Side-chain substitutions in a minibinder against a Clostridioides difficile protein

The target was a glycosyl hydrolase-related protein from Clostridioides difficile.

Target sequence: MNVNNSNFTVSAIKKEEKGDGIVVRIFNGMKNEDAKGSLNINKNVNGAYSAMLDEIYDNTNKLKVNTKTVEVNSLSHCKVQTIVIK

Starting minibinder sequence: SNVVMPPPNITDDDVKELVKQYKKQAKSVKRLFSKPGYQIYEIKMKRGTYLMEYKDGKLHIFKIN

Backbone model:
Amino acid sequence: MNVNNSNFTVSAIKKEEKGDGIVVRIFNGMKNEDAKGSLNINKNVNGAYSAMLDEIYDNTNKLKVNTKTVEVNSLSHCKVQTIVIK
Amino acid sequence: SNVVMPPPNITDDDVKELVKQYKKQAKSVKRLFSKPGYQIYEIKMKRGTYLMEYKDGKLHIFKIN
């Protein structure tokens, strides 16, 4: 997994607790700039979701996926985002 | 991956903003330990309990049960 064109930090990568996906946590440590970018997964991505800390999500949290790339929503200063990748 | 300036380390005050974010999601958020540069929070969620450890500008979040 690689981070593309981004100013956010990957703080965790782990197996999904209740499923077979991958969980990634990102954060923005910048003071005055929103972080945005994408994650490049080394396999085809069937779906990706912005999730709560405990990995709960629904279809309103679906992120845009282009084959192997997950587009990350803009992340303001000191926000953490949990992402479930299927 | 592009090389950008390393993001600055987060501060004690930045952690307080993160706690506010998790209070909106969690059943409870409890501060277990705090001193300058080192804070530990317990975050109880629907599917489990997590620790958030901030130490020397770095953040780690992990499930404990």

All structures and effects on binding were computed, and none has been tested by experiment.

The first variant, p.Met5Phe, left predicted binding essentially unchanged. Met5, in the binder's first strand, had made no consistent contact with the target, and the phenylalanine only grazed target Ser6. The ring found little surface to bury, and the starting design remained the parent sequence.

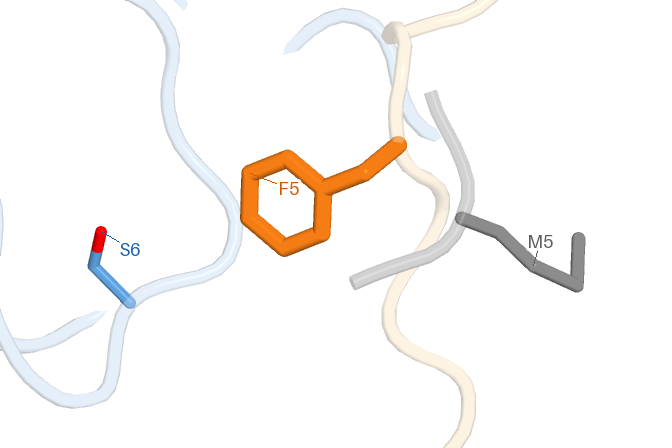
Position 5 in p.Met5Phe beside target Ser6, with the old side chain gray, the new one orange and the target blue. These views use one predicted model apiece and draw its polar contacts as dashes; the text follows the consensus of the predictions, so the two can differ.

Combining p.Val4Ala, p.Thr11Asn and p.Met45Ile gave a far poorer predicted binder. Binder Val4 had made no lasting contact and Thr11 had only brushed target Lys31, whereas Met45, in the third strand, had rested against target Met52, Leu53 and Asp54. The variant could not be placed reliably on the target. A shorter, branched residue at position 45 may have disturbed that packing, but the three effects could not be separated, and none of the substitutions was kept.

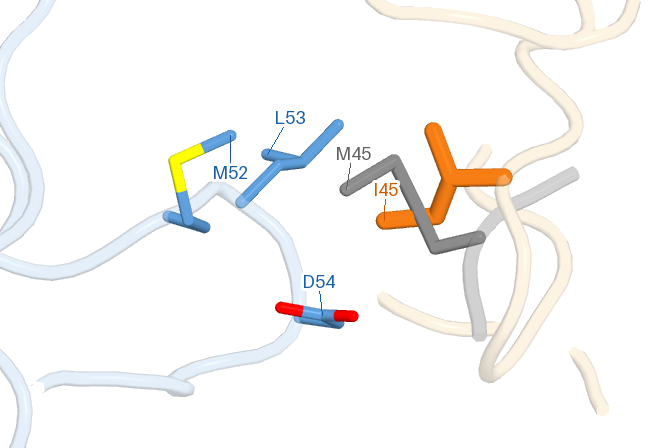
The p.Met45Ile substitution with target Met52, Leu53 and Asp54.

The substitution p.Tyr22Phe was predicted to improve binding. Tyr22, in the binder's helix, had lain against target Leu53, and phenylalanine kept this contact while also reaching target Val80. The two residues differ only by a hydroxyl group, which is costly to bury without a hydrogen-bonding partner. Its removal probably let the ring settle between the two aliphatic side chains. This variant became the parent sequence.

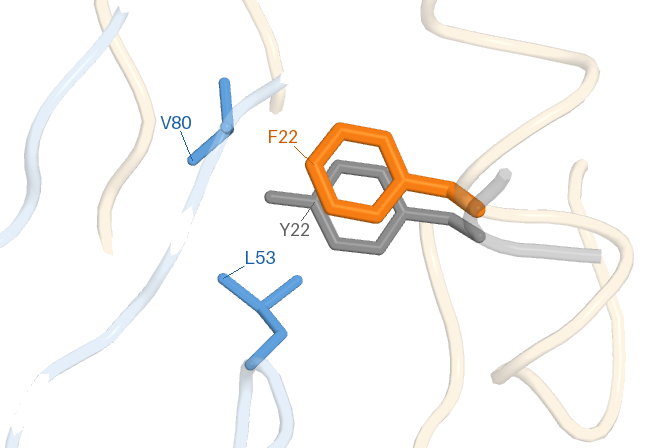
The p.Tyr22Phe substitution with target Leu53 and Val80.

With p.Lys16Pro, predicted binding was stronger again. Neither residue at this helical position made steady contact with the target, and binder Leu18 lost its contact with target Val80, so the contacts did not explain the gain. Proline restricts the backbone and might have altered the start of the helix. The substitution was carried forward.

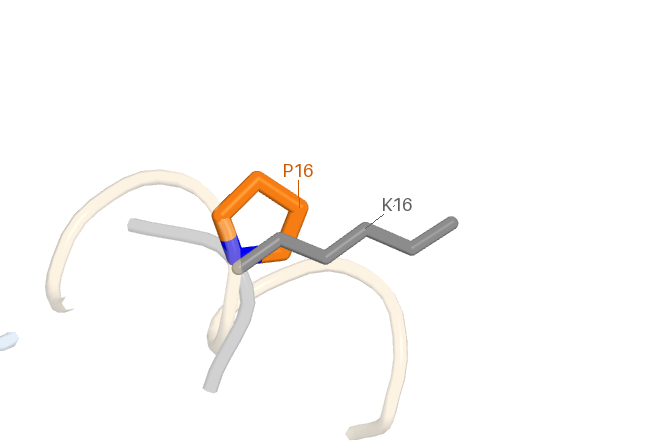
The p.Lys16Pro substitution, with no target residue near enough to be shown.

A variant carrying p.Met5Phe, p.Pro7Ala, p.Pro8Asp and p.Lys24Ser ranked higher than its parent. The binder shifted on the target, and its first strand became more engaged. Phe5 now nestled against target Ser11, Arg25, Phe27 and Val80, and Ala7 also met Phe27, where neither predecessor had held a contact. Asp8 gave up the light contacts of proline with target Thr9 and Gly29. In the helix, Ser24 removed a positive charge that had lain close to target Lys79, plausibly relieving repulsion.

Elsewhere, the backbone of binder Val4 gained a hydrogen bond to target Arg25, binder Pro6 reached target Ser11, and binder Arg47 reached target Lys18. Binder Met45 and Ile61 lost contact with target Met52 and Leu53, respectively. Since p.Met5Phe alone had been neutral in the starting design, its new packing apparently depended on the surrounding sequence. All four substitutions entered the parent sequence, with no single one shown to be responsible.

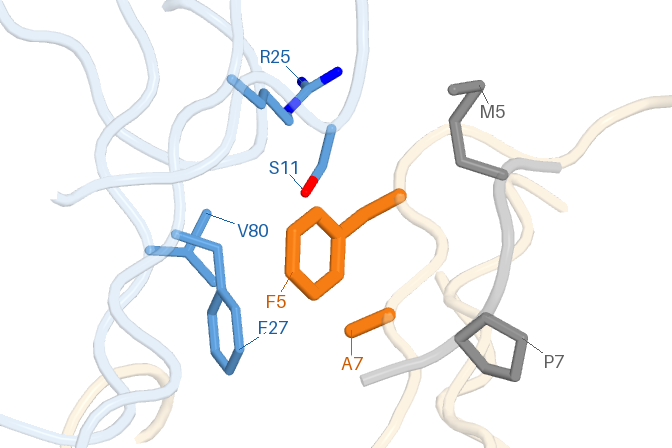
The p.Met5Phe and p.Pro7Ala substitutions with target Ser11, Arg25, Phe27 and Val80, the old binder superimposed on the new pose.

Together, p.Val3Leu, p.Pro6Lys and p.Asp8Pro were expected to enhance affinity. Binder positions 3 and 8 had no stable target contact before or after. At position 6, the backbone already hydrogen-bonded to target Ser11, and lysine added a bond between the two backbones. Proline lacks an amide hydrogen, so replacing it can let a strand pair more fully with its neighbor, a likely though unisolated contribution here. Binder Val4, Glu17 and Leu18 also gained contacts with target Lys14, Cys78 and Phe27, respectively. This variant became the parent sequence.

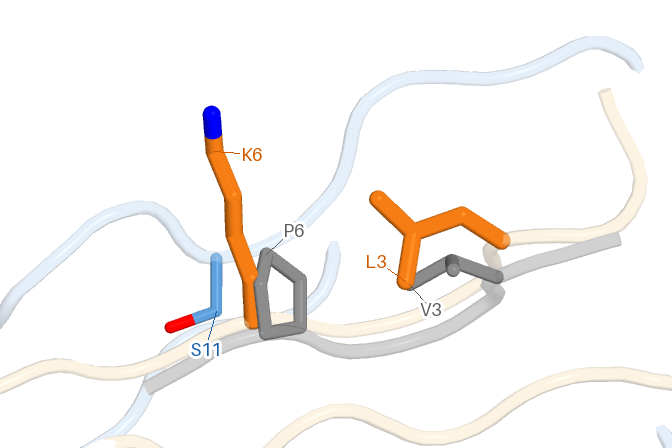
The p.Pro6Lys and p.Val3Leu substitutions, with target Ser11.

The reversion p.Phe22Tyr was predicted to impair binding. Tyrosine kept the contact with target Leu53 but lost Val80. Binder Glu17 also lost its contact with target Cys78 and its salt bridge and backbone hydrogen bond with target Lys79, although binder Lys63 formed a salt bridge with the target's own Glu17. Phenylalanine had now been favored over tyrosine in two backgrounds, supporting the inference that this site suited a nonpolar ring. Phe22 was retained.

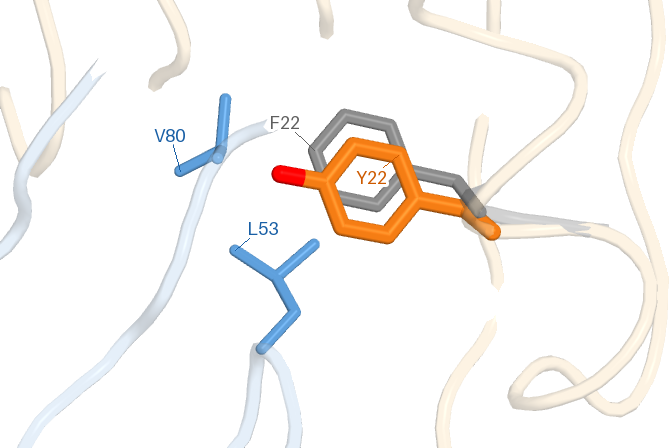
The p.Phe22Tyr substitution with target Leu53 and Val80.

Predicted binding was much weaker with p.Ile10Phe. Both residues, in the loop before the binder's helix, touched target Phe27. However, binder Lys6 lost its hydrogen bonds to target Ser11, and binder Val4 lost target Lys14. The larger ring may have pushed the first strand away, a cost not offset by renewed contact between binder Leu18 and target Val80 or by the Lys63 salt bridge. The parent kept Ile10.

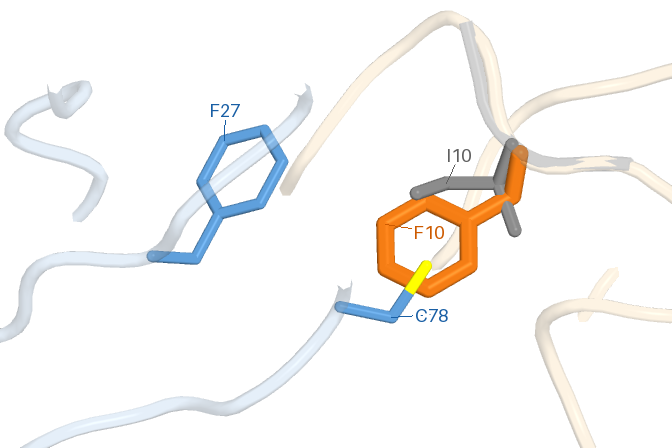
The p.Ile10Phe substitution with target Phe27 and Cys78.

The p.Gln21Tyr variant ranked far lower than the parent. Like glutamine, tyrosine at this helical position lay against target Lys79 and Val80 and hydrogen-bonded to the Val80 backbone. The losses occurred elsewhere: binder Val4 left target Lys14, binder Lys6 lost its backbone pairing with target Ser11, and binder Glu17 left target Cys78. Accommodating the bulkier side chain probably displaced the binder, even though the local contacts survived. The substitution was discarded.

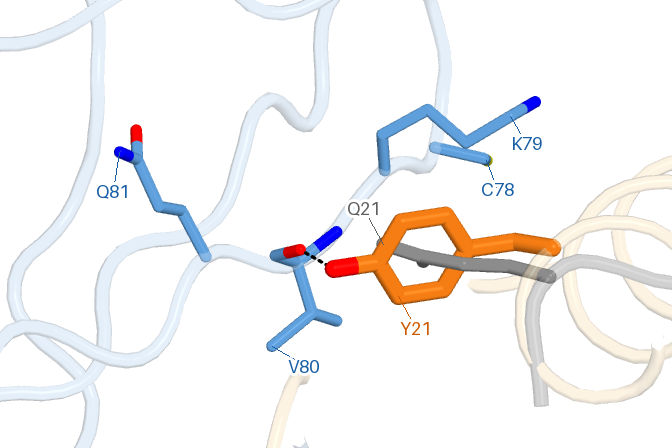
The p.Gln21Tyr substitution with target Cys78, Lys79, Val80 and Gln81.

Introducing p.Thr11Asp made no appreciable difference to predicted affinity. In the binder's loop, the faint contact of threonine with target Lys31 became a salt bridge, and binder Lys63 again paired with target Glu17. Exposed ion pairs often yield little because both partners give up interactions with water, and Lys31 already had a partner in binder Asp14. The parent sequence was unchanged.

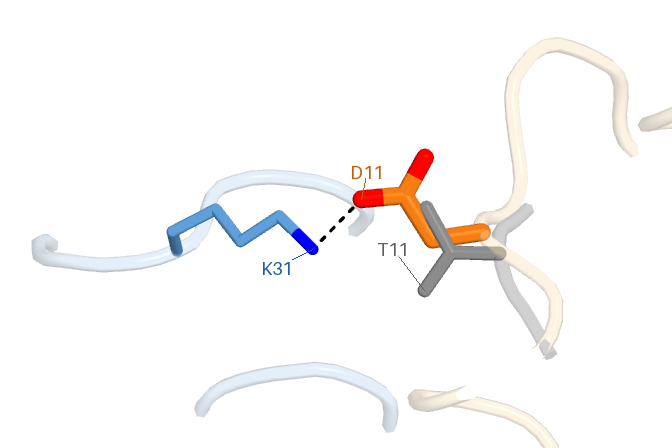
The p.Thr11Asp substitution with target Lys31.

The combination of p.Val4Thr, p.Ile10Phe and p.Glu17Gln was expected to reduce affinity greatly. Thr4 lost the contacts of valine with target Lys14 and Arg25 and only skimmed Ser11. Phe10 touched target Cys78 as well as Phe27, but binder Lys6 again lost its hydrogen bonds to target Ser11. Neutral Gln17 could not form the salt bridge to target Lys79, lost the hydrogen bond as well, and stayed only marginally in touch with Cys78. New contacts, including one from the backbone of binder Asn9 to target Lys31, did not compensate. Because p.Ile10Phe alone had caused a large predicted loss, the cost of the other two substitutions remained uncertain. None was adopted.

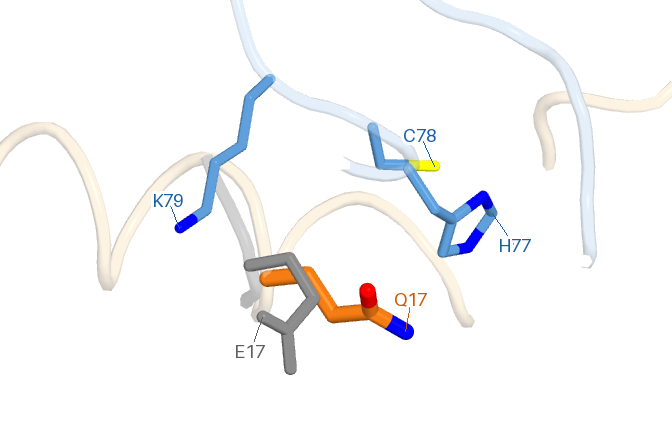
The p.Glu17Gln substitution with target His77, Cys78 and Lys79.

A variant with p.Phe5Leu, p.Glu17Asp and p.Met45Asn was likewise a much poorer predicted binder. Leu5 still met target Ser11, Arg25 and Val80 but no longer Phe27. Asp17 preserved the negative charge yet only brushed target His77 and Lys79, suggesting that the salt bridge needed the length of glutamate. Polar Asn45 kept target Asp54 but lost Leu53, and binder Gln25 also lost its hydrogen bond to that leucine's backbone. Each substitution had removed contacts in a different part of the interface, so no single cause could be assigned. The parent was retained.

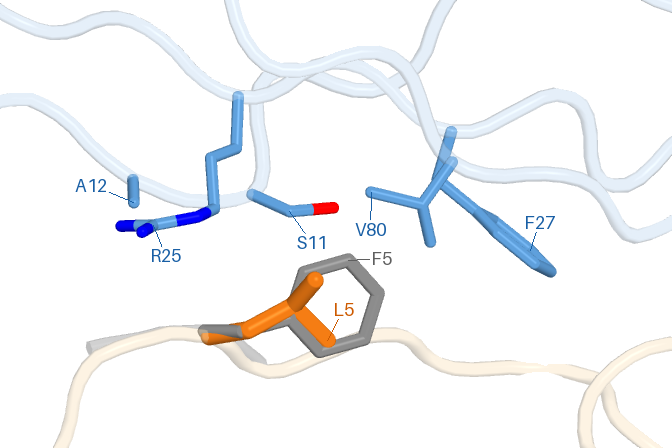
The p.Phe5Leu substitution with target Ser11, Ala12, Arg25, Phe27 and Val80.

Predicted binding was weaker when p.Leu18Ile, p.Gln21Leu, p.Phe22Leu and p.Arg47Leu were made together. Ile18 preserved the contacts with target Phe27 and Cys78. Leu21 still lay against target Lys79 and Val80, but its hydrocarbon side chain could not hydrogen-bond to the Val80 backbone. Leu22 lost Val80 and scarcely reached target Leu53. In the binder's loop, Leu47 lost target Lys18 while keeping Asp54 and Ile56, including a backbone hydrogen bond to Asp54 that needed no particular side chain. Binder Glu17 also lost its bonds to target Lys79, and binder Ile43 left target Leu53. Nonpolar character alone seemed unable to replace shape and hydrogen bonding, and the variant was set aside.

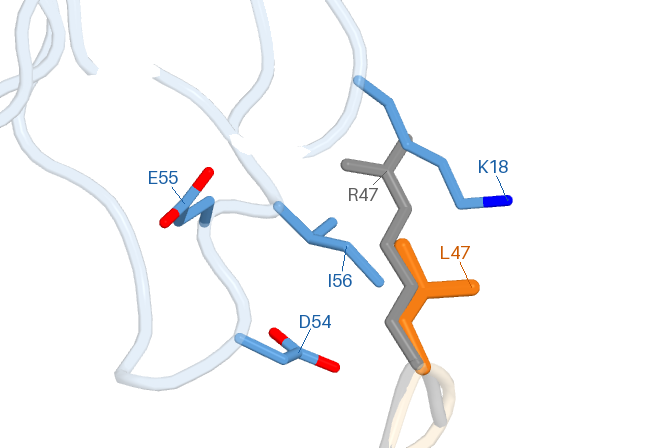
The p.Arg47Leu substitution with target Lys18, Asp54, Glu55 and Ile56.

The single substitution p.Tyr50Ser ranked lower than the parent. From the binder's fourth strand, Tyr50 had covered target Leu53 and Asp54, whereas serine made no consistent contact. Binder Lys63 came to touch target Glu17, but this apparently did not replace the surface buried by the ring. Tyr50 was kept.

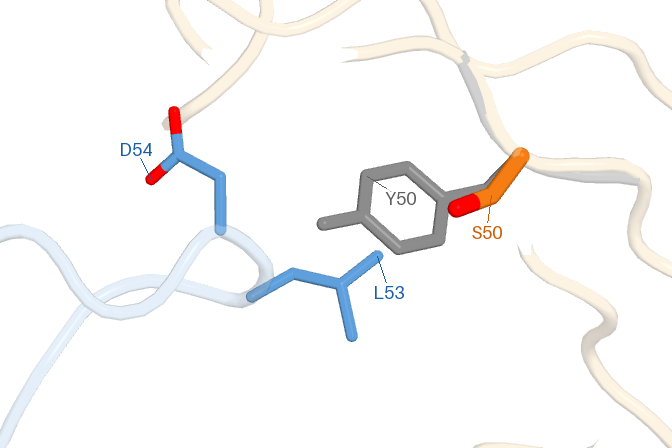
The p.Tyr50Ser substitution with target Leu53 and Asp54.

The set p.Ala7Arg, p.Asp14Glu, p.Leu18Asp and p.Phe22Glu was predicted to impair binding severely. Arg7, Asp18 and Glu22 lost all the steady contacts their predecessors had made with target Phe27, Cys78, Leu53 and Val80. Binder Asp14 had formed a salt bridge with target Lys31, hydrogen-bonded to His77 and touched Cys78, while Glu14 merely grazed Lys31. The binder moved, losing contacts from its first strand and bringing its Tyr54 and Leu59 against target Phe27. Placing charges against a largely nonpolar surface probably disfavored the earlier pose. These substitutions were not carried forward.

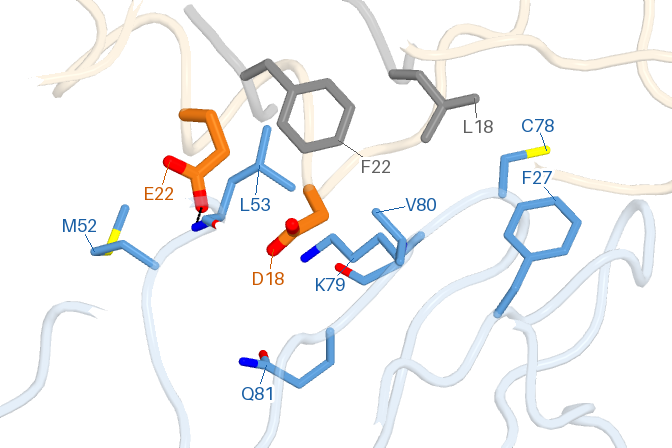
The p.Phe22Glu and p.Leu18Asp substitutions with target Phe27, Met52, Leu53, Cys78, Lys79, Val80 and Gln81.

With p.Gln25Arg, predicted affinity fell sharply. Arginine at this helical position still touched target Met52 but lost the hydrogen bond that glutamine had made to the backbone of target Leu53. Binder Lys6 lost its backbone pairing with target Ser11, and binder Glu17 lost target Cys78 and its hydrogen bond to Lys79, although the Lys63 salt bridge returned. The longer, charged side chain probably fitted poorly where a neutral amide had helped position the helix. Gln25 was retained.

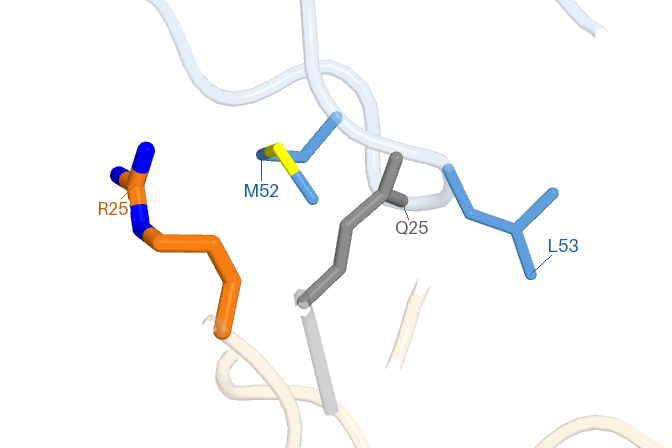
The p.Gln25Arg substitution with target Met52 and Leu53.

The best design was therefore the parent established by the sixth variant. It differed from the start by p.Val3Leu, p.Met5Phe, p.Pro6Lys, p.Pro7Ala, p.Lys16Pro, p.Tyr22Phe and p.Lys24Ser, with position 8 restored to proline. Its predicted binding was far stronger than that of the starting design, and its interface was modeled with confidence.

Final minibinder sequence: SNLVFKAPNITDDDVPELVKQFKSQAKSVKRLFSKPGYQIYEIKMKRGTYLMEYKDGKLHIFKIN

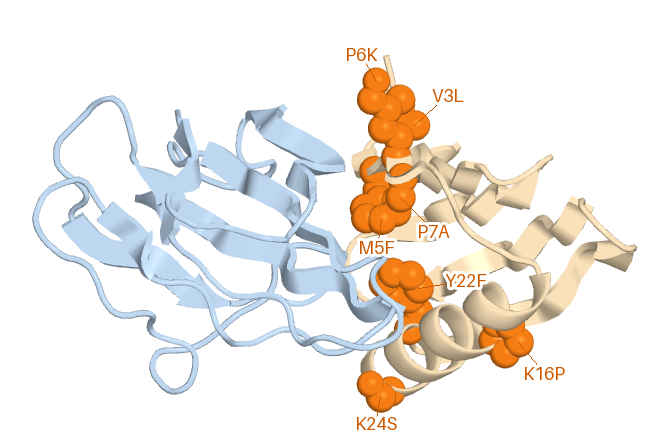
The final complex, with the target pale blue, the binder pale orange and side chains that differ from the start shown as orange spheres.

Overall, the predictions favored closely fitted nonpolar side chains over target Phe27, Val80 and Leu53. Single substitutions supported Phe22 over tyrosine, Ile10 over phenylalanine and Tyr50 over serine in the binder. Evidence for Phe5, a small residue at position 7, an aliphatic residue at 18 and Met45 came from contacts and combined variants and was less certain. Around this core, the models favored a first strand able to pair with target Ser11 through a non-proline residue at position 6, and glutamines at 21 and 25 to bond with the backbones of target Val80 and Leu53. Binder Asp14 and Glu17 supplied acids of suitable length for target Lys31 and Lys79, while the backbone at binder positions 46 and 47 held target Asp54.

The predictions disfavored added bulk at binder positions 10, 21 and 25, charges facing the nonpolar core, and possibly a positive residue near target Lys79. Additional salt bridges at the edge, from binder Asp11 or Lys63, brought no evident predicted benefit.